Interviewer: What is the target?

Designer: It is YceI, a polyisoprenoid-binding protein from Mucilaginibacter, or possibly one domain of it. The binder is a 72-residue minibinder.

Interviewer: The target sequence is: MKRLFFALILLLPAISMAQTKYNVTSSSVTYVVKNLGINTGGGFGGLQTASIVFDKQHLDASSIQATVDVKKLDSGIDSRDEHMKGADFFDVEHYPTITIKSVSFKQKGGNKFVGVFDLTLKATTKRIEIPFTLTDTGSNAVFQGSFKINRMDYGVGGSTLTLSNDVTIAVNIQAAK

The starting binder is: SIEEEQEEFLKDLDPNARELFEQIFNFARKNPNLTREEIRQIMKEQLVEYYVPPEKEEKGFELVVKLLEEQQ

Where do they meet?

Designer: At target residues N35 to I38, the loop from S159 to T162, and I77 with the nearby helical S79, R80 and H83. All structures and outcomes here come from computer predictions of the interface, not from measurements.

Interviewer: Each trial mutates the best binder so far, the reference. The first makes I to V at position 24 and E to I at position 49. In helix 2, I24 touches target L36. The loop residue E49 contacts target S79, R80 and H83, salt-bridging R80. What is the expected binding outcome?

Designer: Probably diminished binding. V24 still touches L36, and I49 meets I77 and R80 and keeps a backbone hydrogen bond to S79. But the salt bridge and H83 contact go, and binder Y50 leaves I77. Losing the charge may matter, though the mutations aren't separated.

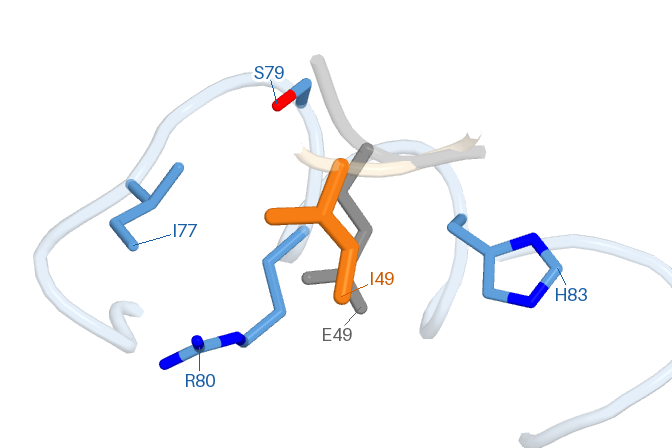
E to I at position 49 near target I77, S79, R80 and H83, with the old side chain gray, the new one orange and target residues blue. Each close-up shows one of several predicted models, with close polar atoms joined by dashes; only those that persist from model to model count as bonds in the text.

Interviewer: Suppose L to P at position 20 and E to A at position 49 were present. L20, in helix 2, only grazes target L36, while E49 pairs with R80. Would this be a poorer binder?

Designer: Yes, a poorer one is predicted. P20 has no lasting contact, and A49 touches R80 without a salt bridge. Binder Y50 gains a hydrogen bond to R80, but binder F27 loses target T162. Proline may disturb the helix, and the lost charge could contribute too.

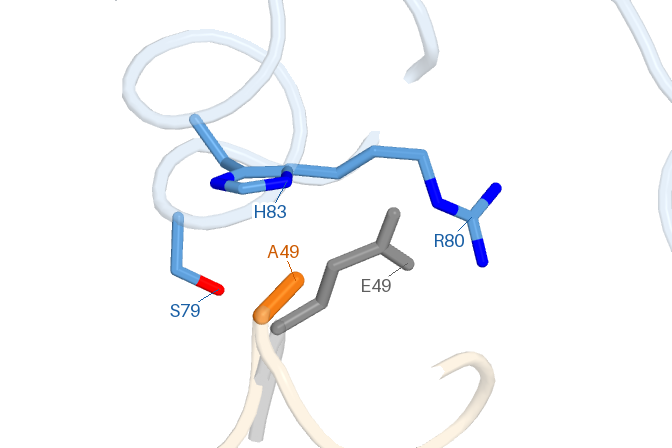
E to A at position 49, with target S79, R80 and H83.

Interviewer: Q23, in helix 2, rests against target I38. Does Q to A at position 23 show enhanced affinity over the reference?

Designer: No, predicted affinity is comparable, so the reference stays. A23 touches target L36 instead, which suggests the long polar side chain is dispensable.

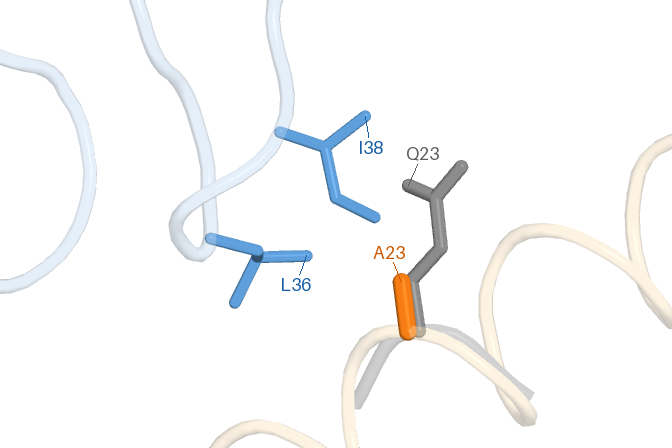
Q to A at position 23, with target L36 and I38.

Interviewer: Q46, in helix 3, hydrogen-bonds to target N35 and T162 and touches L36. What is expected of Q to Y at position 46?

Designer: Probably greatly diminished binding. The prediction finds no reliable placement for the binder. An aromatic ring is likely too bulky for this polar spot.

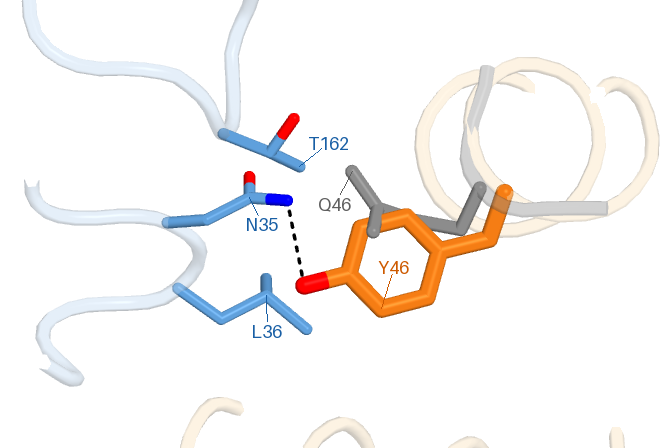
Q to Y at position 46, with target N35, L36 and T162.

Interviewer: Suppose that same glutamine took Q to N at position 46. Would the binder become poorer?

Designer: No, it is predicted to be better, and it becomes the reference. N46 keeps the same hydrogen bonds and L36 contact. Binder Q23 now also touches L36, and binder E45 gains a hydrogen bond to the backbone of target L161. The shorter amide may let the helix settle closer.

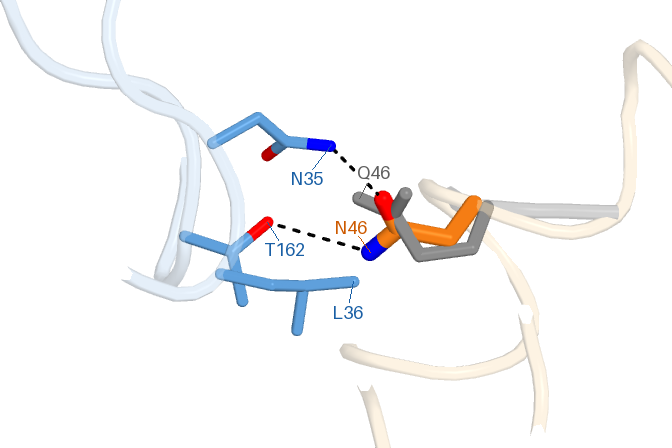
Q to N at position 46, with target N35, L36 and T162.

Interviewer: Next come E to T at position 38 and E to K at position 45, both in helix 3. E38 touches target L161, and E45 lies against T160 while bonding to the L161 backbone. Is affinity enhanced?

Designer: No, predicted affinity falls sharply. T38 still touches L161, but K45 merely brushes T160, and binder N46 loses L36. The backbone bond is gone, plausibly because lysine cannot accept a hydrogen bond as glutamate does.

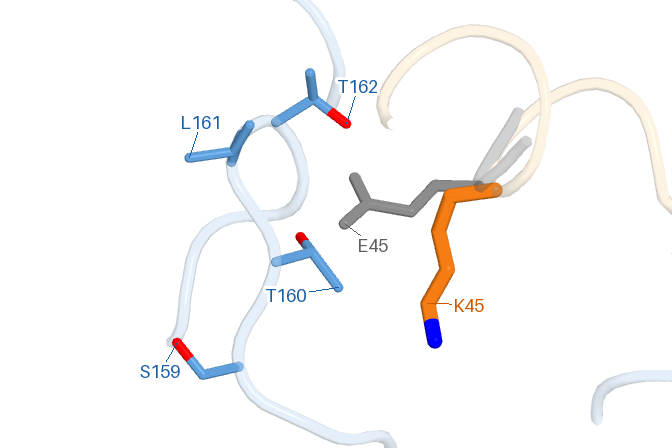
E to K at position 45, with target S159 through T162.

Interviewer: What is expected if those two glutamates instead take E to K at position 38 and E to R at position 45?

Designer: Probably diminished binding. K38 keeps the L161 contact, while R45 only skims target S159 and T160. Arginine is no acceptor either, which points toward position 45, although both charges are reversed together.

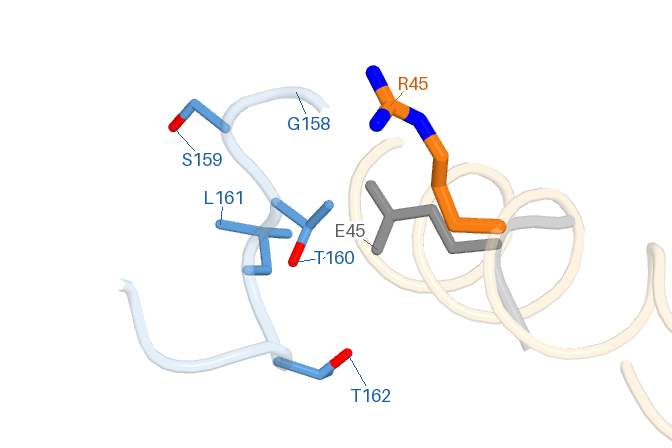
E to R at position 45, with target G158 through T162.

Interviewer: Suppose Y to F at position 50 and Y to D at position 51 were present in the binder's loop. Y50 grazes target I77, S79 and R80, and Y51 makes no consistent contact. Would binding be poorer?

Designer: No, better binding is predicted, and both mutations join the reference. F50 sits against I77, D51 stays off the target, and binder E49 loses a hydrogen bond to H83. A ring without a hydroxyl may suit the nonpolar I77, but neither mutation is tested alone.

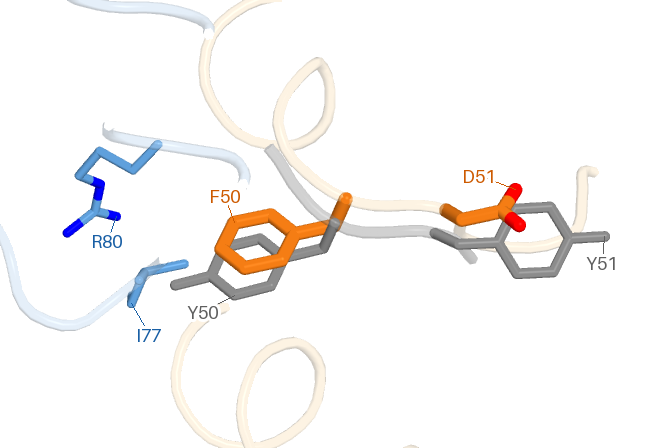
Y to F at position 50 and Y to D at position 51, with target I77 and R80.

Interviewer: Now V to T at position 48 and E to T at position 49. V48, in helix 3, touches target H83, and E49 still salt-bridges R80. Is affinity enhanced over the reference?

Designer: No, it is computed to be diminished. T48 loses H83, and T49 contacts S79 and H83 but not R80. Every replacement of E49 so far removes the salt bridge, a likely cost, though always alongside another mutation.

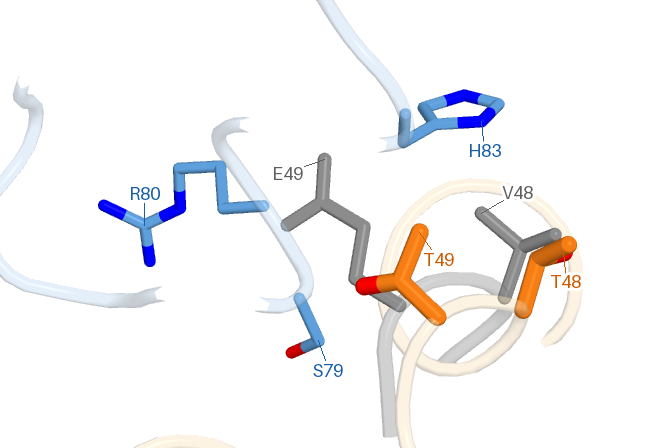
E to T at position 49 and V to T at position 48, with target S79, R80 and H83.

Interviewer: What is expected from F to A at position 27 with E to L at position 45? F27, in helix 2, lies against target L36 and T162, and E45 holds the L161 backbone.

Designer: Probably much weaker binding. No dependable bound arrangement emerges. Removing a large nonpolar ring and a hydrogen-bond acceptor together may leave too little to anchor the binder.

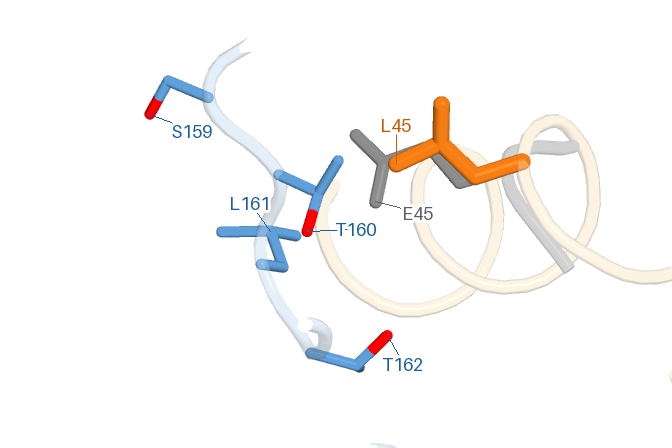
E to L at position 45, overlaid on the reference's pose, with target S159 through T162.

Interviewer: Suppose F to Y at position 27 and F to Q at position 50 were present. Those rings touch target L36 and T162, and target I77, respectively. Would the binder be poorer?

Designer: Yes, poorer in the prediction. Y27 preserves the old contacts, while Q50 trades I77 for a hydrogen bond to S79. The lost nonpolar contact seems the likelier cause.

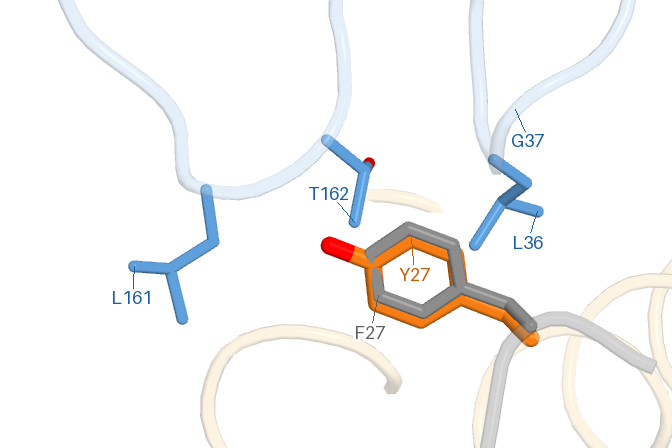
F to Y at position 27, with target L36, G37, L161 and T162.

Interviewer: Does E to L at position 45 with E to A at position 49 enhance affinity? These glutamates engage the target's L161 backbone and R80, respectively.

Designer: No, modelled affinity is far lower. L45 touches T160 and A49 touches R80, but the L161 hydrogen bond and the salt bridge vanish. Binder Q41 also loses L161. Contact alone apparently cannot replace those polar interactions.

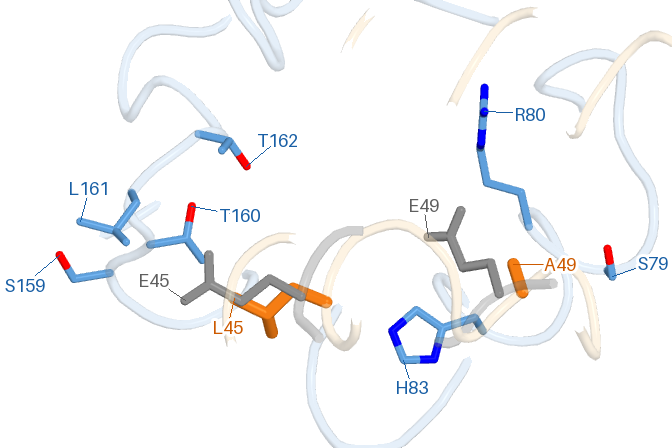
E to A at position 49 and E to L at position 45, with target S79, R80, H83 and S159 through T162.

Interviewer: What is expected when only the glutamate by target T160 and L161 changes, with E to L at position 45?

Designer: Probably greatly diminished binding. L45 keeps T160, but the backbone bond and Q41's contact with L161 are lost, and binder E49's regained hydrogen bond to H83 doesn't compensate. This mutation suffices for a large predicted loss, likely because leucine cannot hydrogen-bond through its side chain.

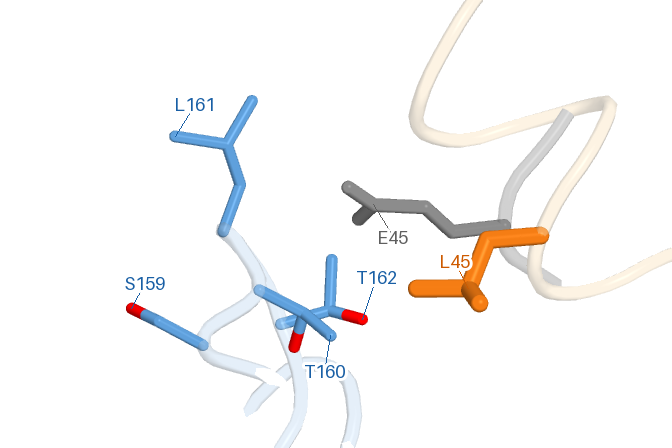
E to L at position 45, with target S159 through T162.

Interviewer: Suppose E to M at position 45 and N to L at position 46 were present. E45 bonds to target L161, and N46 to target N35 and T162. Would the binder be poorer?

Designer: Yes, far poorer by prediction, with no trustworthy pose. Nonpolar replacements presumably leave those target groups without partners.

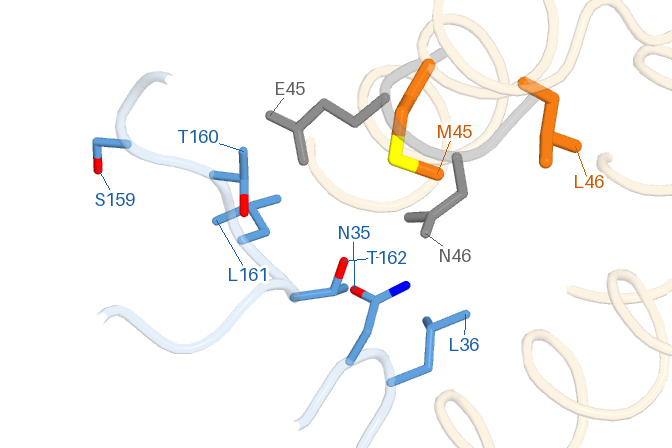
E to M at position 45 and N to L at position 46, overlaid on the reference's pose, with target N35, L36 and S159 through T162.

Interviewer: Consider F to Y at position 27 with M to L at position 43. F27 touches target L36 and T162, while M43, in helix 3, has no regular target contact. Is affinity enhanced?

Designer: Yes, predicted affinity is enhanced, and both mutations are kept. Y27 touches the same residues and L43 stays off the target, so the contacts don't explain the gain, and neither mutation can take sole credit.

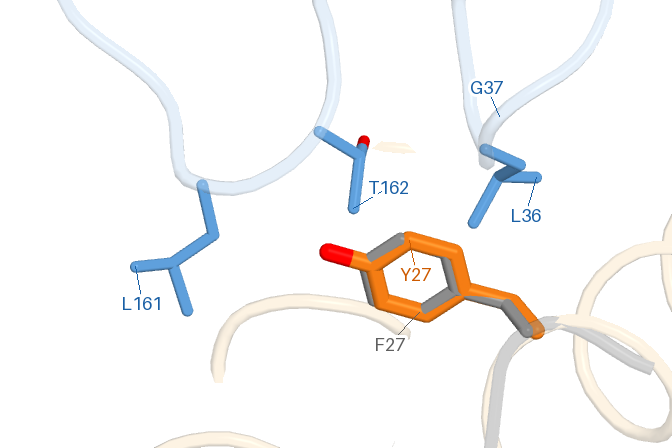
F to Y at position 27, with target L36, G37, L161 and T162.

Interviewer: Which design is best overall?

Designer: That one, carrying Y27, L43, N46, F50 and D51. It is predicted to bind far better than the start, with a confidently modelled interface.

Its sequence is: SIEEEQEEFLKDLDPNARELFEQIFNYARKNPNLTREEIRQILKENLVEFDVPPEKEEKGFELVVKLLEEQQ

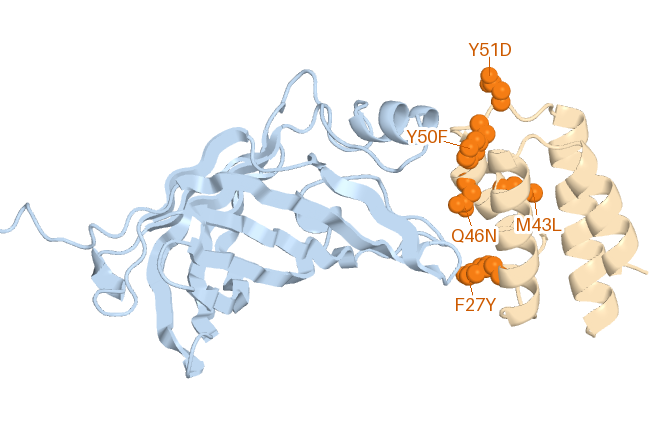
The final complex, with the target pale blue, the binder pale orange and side chains that differ from the start as orange spheres.

Interviewer: What does this target want from a binder?

Designer: The predictions favor glutamate at binder position 45 for the target's L161 backbone, and a short amide at 46 for N35 and T162. Around these, an aromatic ring at 27 and isoleucines at 24 and 42 cover target L36, L161 and T162. With less certainty, they favor valine at 48 by H83, glutamate at 49 for R80, and phenylalanine at 50, although its I77 contact doesn't persist in the final model, where binder N16 touches I77. Position 23 tolerates alanine. The predictions argue against nonpolar or positive residues at 45, bulk at 46, losing the charge at 49, and proline in helix 2.